How does a small protein grip a helical surface where greasy side chains lie among charged and polar ones? Burying the first kind is favorable, but burying the others without partners costs them their hydrogen bonds to water. The target here is the flagellar protein FlgN from Syntrophomonadaceae, and the binder is a 90-residue minibinder.

Target: MKNILIENIIHNFEQQRLLCEKMVASAQEQLEILRQAKKAGMPSQVMDIMAERQKLLDDLQVLEVENRALQQQVISELEINEFTLSKLKAKLESEQFANLKEMVNQMGNILKSISEIDDQNQLLMKESLARVNKTKTRVNNQQASKAYNQAKNLK

Starting binder: MTKEERKKKIEELEKELDELEKEAKEFKKKSSSEEQKSDFSYLLRKIKEAKELAKIIKDSDSPGVDSVLYPLIIIILYLIPQIPFVAKKD

Backbone model:
Amino acid sequence: MKNILIENIIHNFEQQRLLCEKMVASAQEQLEILRQAKKAGMPSQVMDIMAERQKLLDDLQVLEVENRALQQQVISELEINEFTLSKLKAKLESEQFANLKEMVNQMGNILKSISEIDDQNQLLMKESLARVNKTKTRVNNQQASKAYNQAKNLK
Amino acid sequence: MTKEERKKKIEELEKELDELEKEAKEFKKKSSSEEQKSDFSYLLRKIKEAKELAKIIKDSDSPGVDSVLYPLIIIILYLIPQIPFVAKKD
């Protein structure tokens, strides 16, 4: 007999995976834009993408909180001391355990993919900030005011 | 965003990074596999990089500093869900 809490956990992970797929796409789009604009500064398109990514991450956090609550119920119900694959293997039907294990692996892989793309995004953004710092010795109040107003409007 | 509002926001994010670092270190210590230990080491490196970026942004007067605040927020909030998934592999 399948444990309903585990099925709800698997469903929640699938919802998270779908949001992570959108995060992969947006992270890759950001990287392509940053590569094309390498010496031209920080494009406004990057700020739009970052706002979209913030919303995706907020939605992921809601799902994670819900998933953790379900995991605590499983810990209590199955009388185990932590929610891990090793502790669950003996407690779940083999097909249900295999499905959970596969979903956990898929989530780990897609999170790692996002991180690898974002390593490159972070490097390019740091380089862009370093270029802005080099130009500040040529005092340009108009440029500073424009950049500040653009960043302020991203709220 | 005013400089004081930015500084306060960054200080709040630094506290979150300290808590994530503490949690990741505890899970790494408990890890039974070298793969899981390596995953937590990777996460700890990412947390350290985020803390260094936060320091640069917090103390900077440079134009365009706000344009990098959102990348920092994304990096920090992205790290939060990874720790539980790495712990589950064990």

All structures and binding outcomes here are predicted, not measured. Every mutation is in the binder. Each variant is compared with the working design, the best so far, and its mutations carry forward only if it wins.

Problem: The mutations p.Ile75Leu and p.Tyr78Gln fall in helix 3, where Ile75 has no steady contact and Tyr78 rests against target Leu57. Do they reduce predicted affinity?

Solution: Yes, they reduce it, and no reliable pose emerges. Losing the aromatic contact may cost this design an anchor, though the two effects cannot be separated.

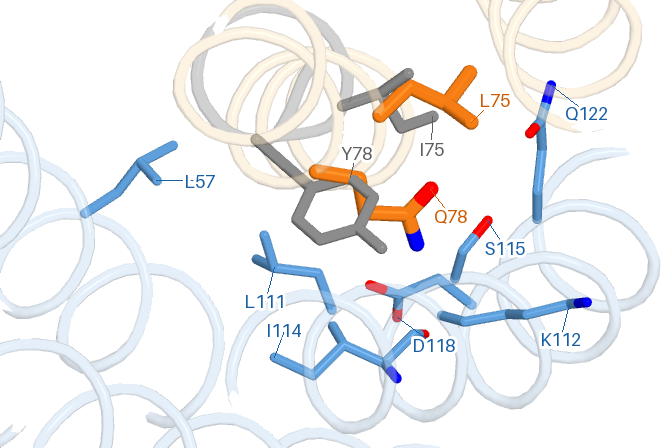
The p.Ile75Leu and p.Tyr78Gln variant is overlaid on the earlier pose near target Leu57 and Asp118, with old side chains gray, new ones orange and target residues blue. Dashes in these pictures mark polar contacts in a single prediction; only those that persist from model to model count as bonds in the text.

Problem: Take p.Glu5Leu and p.Gln82Glu. Glu5, in helix 1, makes no lasting contact, while Gln82, in helix 3, grazes target Leu111. Could you check whether these give the target a stronger partner?

Solution: No, a much weaker one is predicted, with no settled pose. A charge beside leucine and an exposed greasy residue are both plausible liabilities.

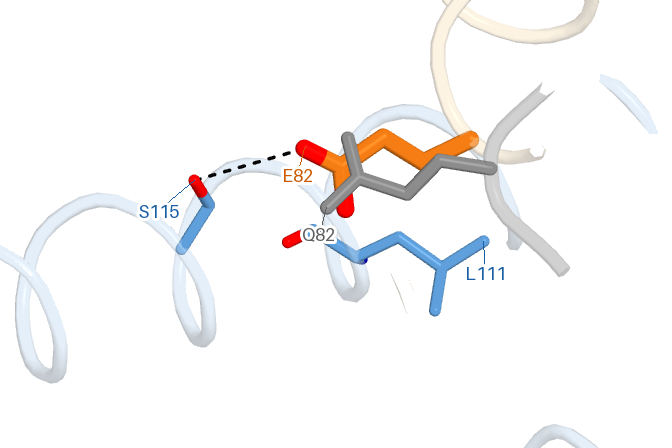
The mutation p.Gln82Glu is shown with target Leu111 and Ser115.

Problem: The pair p.Lys46Tyr and p.Ala87His replaces a helix 2 lysine salt-bridged to target Asp119 and a helix 3 alanine brushing target Thr84. Gain, loss or no change?

Solution: A large predicted loss, leaving the pose uncertain. Tyrosine cannot supply lysine's positive charge, which may explain part of it.

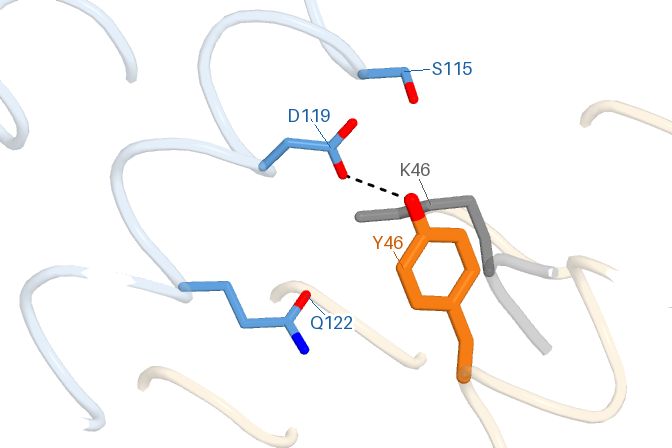
The mutation p.Lys46Tyr appears with target Ser115, Asp119 and Gln122.

Problem: With p.Glu23Leu in helix 1 and p.Asp66Tyr in helix 3, neither original residue touches the target consistently. Could you tell me whether these are likely to hurt the interaction?

Solution: Yes, they are predicted to hurt it badly. No dependable pose is found, and the contacts do not explain why.

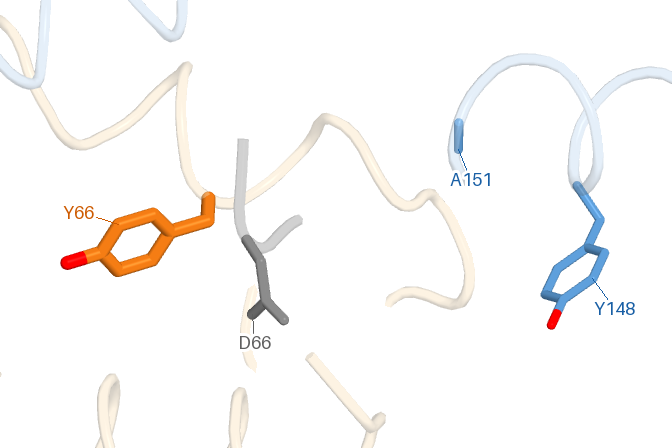
The mutation p.Asp66Tyr is drawn with target Tyr148 and Ala151.

Problem: Consider p.Tyr42Lys and p.Ser67Met. Tyr42, in helix 2, packs against and hydrogen-bonds to target Ser115, and Ser67, in helix 3, lies against target Met47. Does computed affinity fall?

Solution: Yes, it falls. Met67 keeps the contact with target Met47, but Lys42 finds no steady partner. Binder Lys46 takes over the hydrogen bond and binder Ile74 reaches target Leu57, perhaps too little to replace the ring's packing.

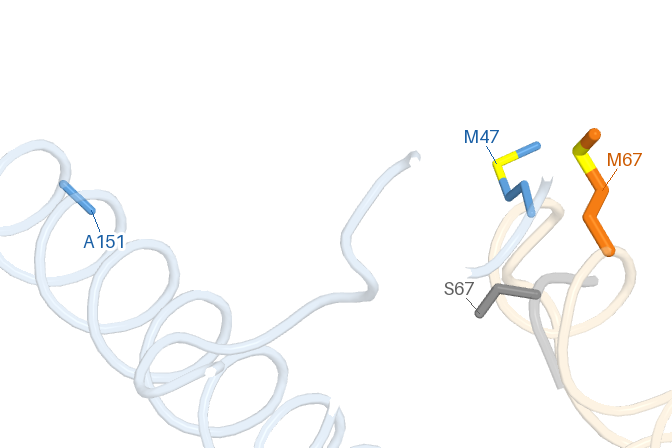
The mutation p.Ser67Met is shown with target Met47 and Ala151.

Problem: The mutations p.Ser62Gln and p.Ile73His replace a loop serine skimming target Asn133 and Lys136 and a helix 3 isoleucine without steady contact. Do they make a stronger partner?

Solution: No, a weaker one in the model. Gln62 packs against target Asn133, His73 hydrogen-bonds to target Gln54, and the shifted pose adds packing on target Met23, Met47 and Leu111. These gains leave the decline unexplained, and the starting binder remains the working design.

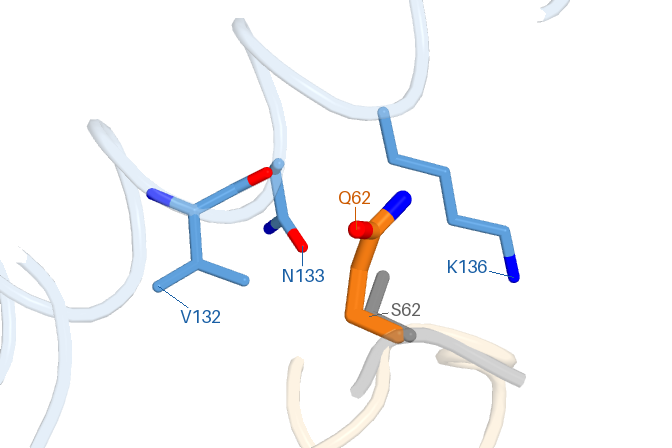
The mutation p.Ser62Gln appears with target Val132, Asn133 and Lys136.

Problem: Both p.Ile75Leu and p.Lys88Leu sit in helix 3. Ile75 lacks a steady partner, and Lys88 makes a backbone-to-backbone hydrogen bond with target Leu85. Gain, loss or no change?

Solution: A large predicted gain, and this becomes the working design. Leu88 keeps the backbone bond and nestles among target Phe13, Phe83, Thr84 and Val104, a mostly nonpolar pocket that probably suits leucine better than lysine. Leu75 meets target Asp118, Asn121 and Gln122. As the pose shifts, binder Glu49 leaves the like-charged target Asp119 for a salt bridge with target Lys126. Leu75 also featured in the first, losing variant, so its effect may depend on its companions.

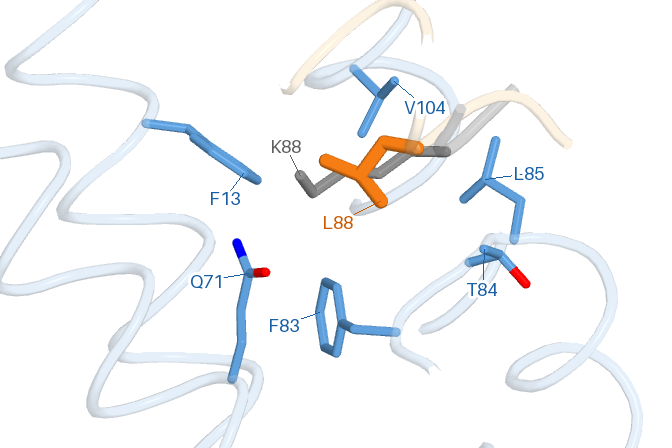
The mutation p.Lys88Leu is drawn with target Phe13, Phe83, Thr84, Leu85 and Val104.

Problem: Take p.Glu49Arg, p.Ala87Phe and p.Leu88Glu. Glu49, in helix 2, bonds to target Gln122 and Lys126 and touches target Leu154, Ala87 brushes target Thr84, and Leu88 fills the pocket by target Phe13. Are they likely to hurt the interaction?

Solution: Yes, severely in the prediction, which yields no trustworthy pose. Arginine would face a positive lysine and glutamate would bring charge into a greasy pocket, so either could be responsible, as could the bulkier Phe87.

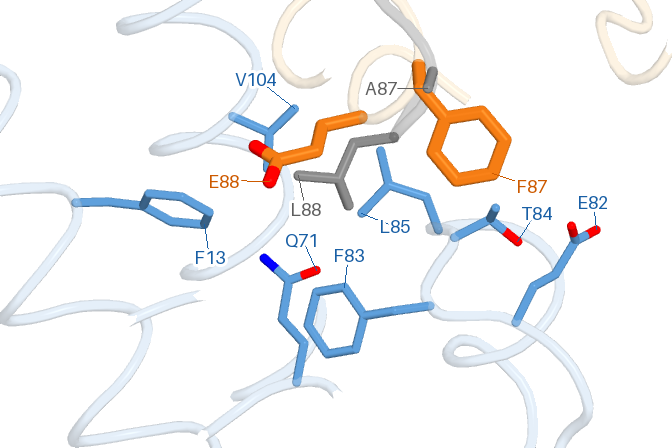
The p.Leu88Glu and p.Ala87Phe mutations are overlaid on the earlier pose near target Phe13, Phe83, Thr84 and Val104.

Problem: In helix 3, p.Ile74Val trims a residue lying against target Met50, and p.Leu77Arg replaces one grazing target Leu57. Do they reduce predicted affinity?

Solution: No, they raise it, and both join the working design. Val74 contacts target Met50 and Arg53, while Arg77 only skims target Gln54 and Leu57. The pose shifts, binder Leu53 settles against target Gln122 and Lys126, binder Lys46 packs against target Asp119, and binder Glu49 loses its contacts. The benefit may come from this reseating.

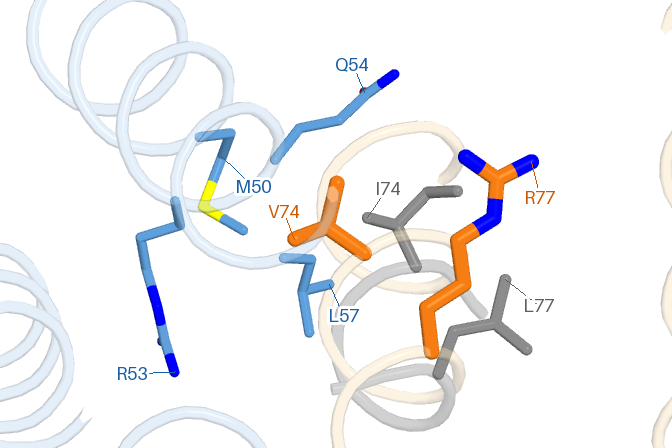
The mutations p.Ile74Val and p.Leu77Arg appear with target Met50, Arg53, Gln54 and Leu57.

Problem: Consider p.Ser62Asp and p.Gln82Leu. Ser62 lightly touches target Val132 and Asn133, while Gln82 now packs against target Leu111 and hydrogen-bonds to target Ser115. Could you check whether the target gains a stronger partner?

Solution: No, a far weaker one is predicted. Asp62 only brushes target Lys136, and Leu82 keeps the packing but cannot make the side-chain hydrogen bond. Other contacts with target Gln122, Leu129 and Asn133 vanish. Since the Glu82 variant also lost, a neutral polar side chain may suit this position.

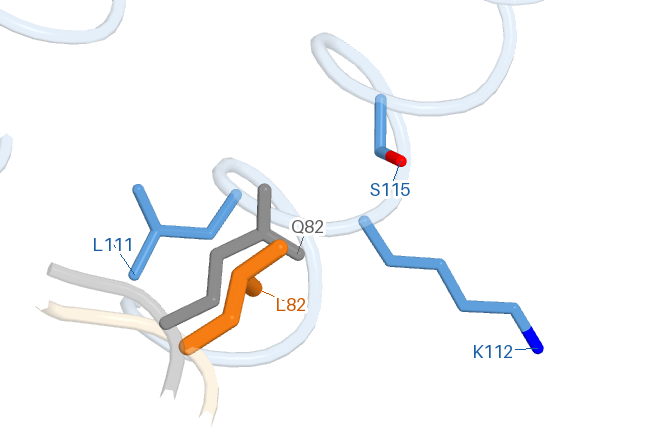
The mutation p.Gln82Leu is shown with target Leu111, Lys112 and Ser115.

Problem: The pair p.Leu53Phe and p.Asp90Tyr alters Leu53, in helix 2 against target Gln122 and Lys126, and the terminal Asp90. That aspartate sits near like-charged target Glu82, touches target Thr84 and makes backbone hydrogen bonds with target Leu85 and Ser86. Gain, loss or no change?

Solution: A predicted loss. Phe53 adds contact with target Met125, but Tyr90 retains only the bonds to target Ser86. Despite some new packing by helix 3, helix 2 loses contacts with target Asp119 and Leu129. The rings may disturb the fit more than relieving the repulsion helps.

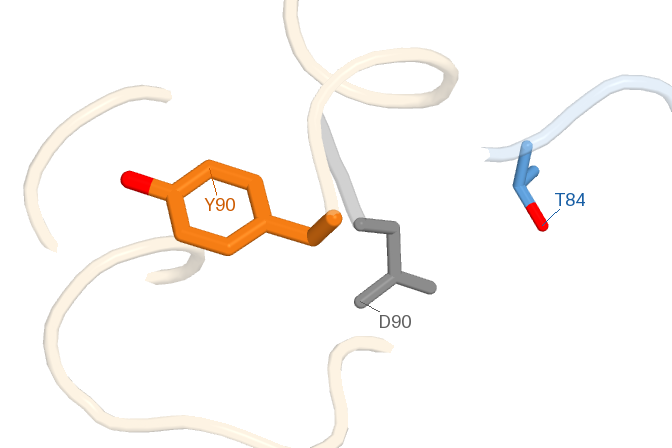
The mutation p.Asp90Tyr is drawn with target Thr84.

Problem: In helix 2, p.Leu53Gln replaces the leucine against target Gln122 and Lys126, and p.Ile57Trp an isoleucine against target Leu129. Could you tell me whether they are likely to hurt?

Solution: Yes, the predicted damage is large. Gln53 keeps only target Lys126, and Trp57 still meets target Leu129. Contacts with target Ser115, Asp119 and Asn133 drop away, suggesting that this helix seats better with medium-sized aliphatic residues.

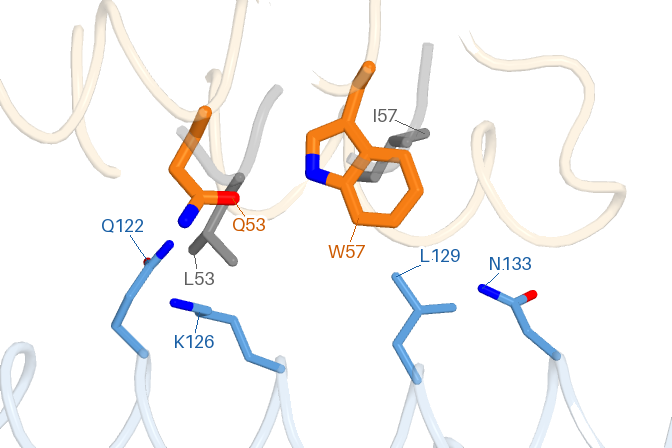
The mutations p.Leu53Gln and p.Ile57Trp appear with target Gln122, Lys126, Leu129 and Asn133.

Problem: Take p.Leu72Ile, p.Val74Ile and p.Pro81Gln, all in helix 3. Leu72 grazes target Met125, Val74 contacts target Met50 and Arg53, and Pro81 rests on target Leu60. Does computed affinity fall?

Solution: Yes, sharply. Ile72 has no steady contact, Ile74 trades target Met50 for Leu57, and Gln81 leaves target Leu60 to meet Leu111 and hydrogen-bond with Glu64. The pose shifts and contacts with target Asp119, Leu129 and Asn133 disappear, perhaps outweighing the new bonds.

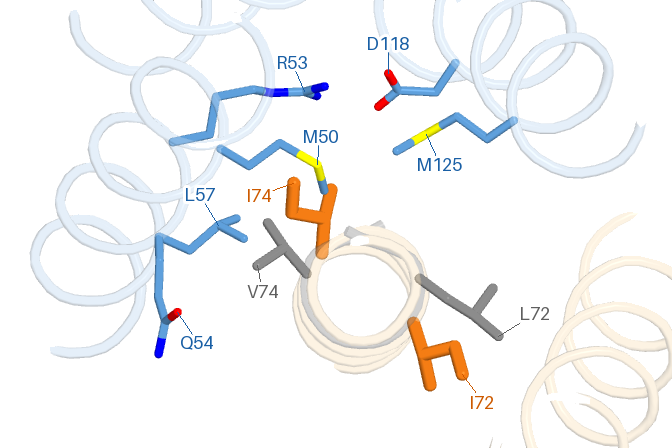
The mutations p.Val74Ile and p.Leu72Ile are shown with target Met50, Arg53, Leu57 and Met125.

Problem: Consider p.Pro71Leu, p.Tyr78Gln and p.Pro81Val in helix 3. Pro71 touches target Met42, Met47, Met50 and Met125, and Pro81 touches target Leu60. Tyr78 packs among target Met23, Arg53, Leu57 and Ile114 and hydrogen-bonds to that arginine's backbone. Do they make a stronger partner?

Solution: Yes, a stronger one is predicted, and all three enter the working design. Leu71 lies against target Gln122 and Met125, Gln78 hydrogen-bonds to target Arg53 and Asp118, and Val81 contacts target Leu60, Glu64 and Leu111. Replacing two prolines, which lack a backbone NH, may also steady the helix. Gln78 was in the first, losing variant too, so its worth may depend on context.

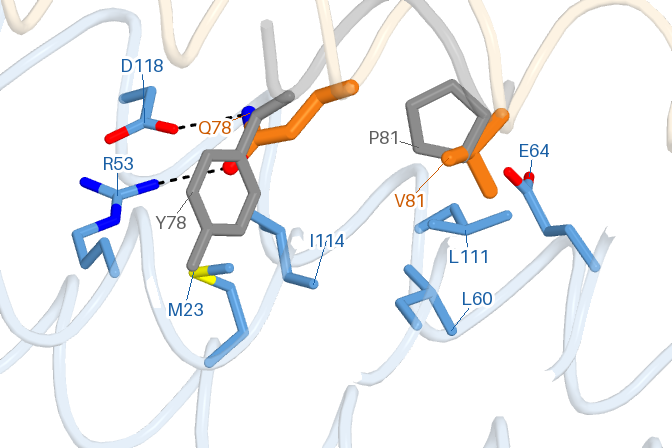
The mutations p.Tyr78Gln and p.Pro81Val are drawn with target Arg53, Leu60, Glu64, Leu111 and Asp118.

Problem: The mutations p.Asp66Val, p.Val68Ser and p.Asp90His replace two helix 3 residues, Asp66 skimming target Met47 and Val68 resting on target Met125. They also remove Asp90, which lies along target Thr84 to Ser86, near Glu82. Gain, loss or no change?

Solution: A large predicted loss, with no convincing pose. Serine offers methionine less nonpolar surface than valine does, but the other two mutations may contribute.

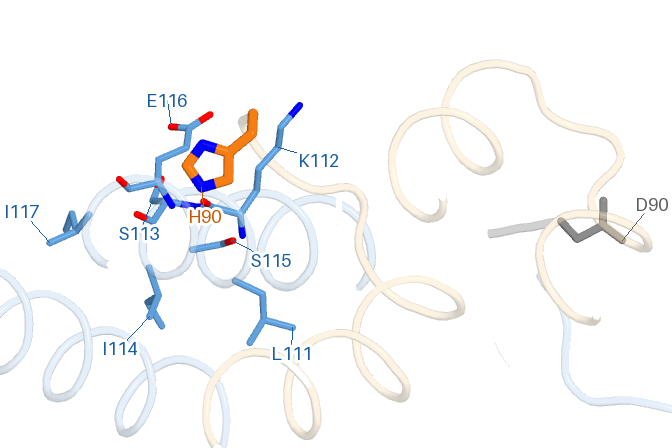
The p.Asp90His variant is overlaid on the earlier pose, with target Leu111 through Ile117 drawn.

The best design overall carries p.Pro71Leu, p.Ile74Val, p.Ile75Leu, p.Leu77Arg, p.Tyr78Gln, p.Pro81Val and p.Lys88Leu. It is predicted to bind far better than the start, with a confidently modelled interface.

Final binder: MTKEERKKKIEELEKELDELEKEAKEFKKKSSSEEQKSDFSYLLRKIKEAKELAKIIKDSDSPGVDSVLYLLIVLIRQLIVQIPFVALKD

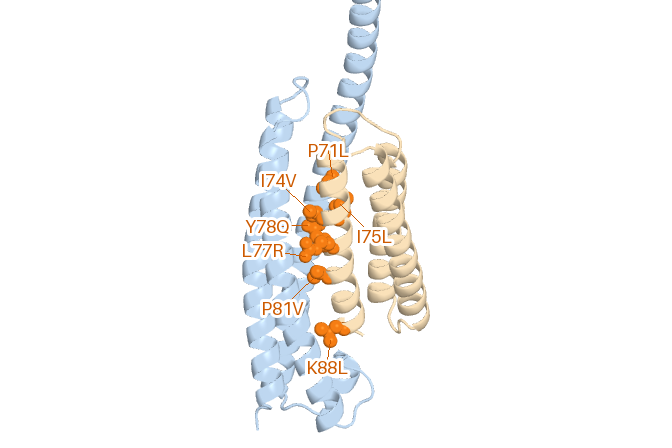
The final complex shows the target in pale blue, the binder in pale orange and the changed side chains as orange spheres.

What does this target want? The predictions favor a binder whose helix 3 presents nonpolar side chains: Leu88 in the pocket of target Phe13, Phe83 and Val104, Phe85 and Val81 by target Leu111, Val74 and Tyr70 by target Met50, and Leu71 and Val68 by target Met125. Polar partners lie between them, with binder Gln78 bridging target Arg53 and Asp118, and binder Arg77 ending up salt-bridged to target Asp58. From helix 2, the models favor Tyr42 at target Ser115, a positive Lys46 at target Asp119, and Leu53 against target Gln122 and Lys126. Binder Leu88 and Asp90 add backbone hydrogen bonds to target Leu85 and Ser86.

The predictions disfavor charge at binder position 88, larger residues at 62 and 87, and the replacements tried for Leu53, Asp66, Gln82 and Asp90. Because every variant combines mutations, these preferences are inferences, and a new contact is best judged alongside what the rest of the interface loses.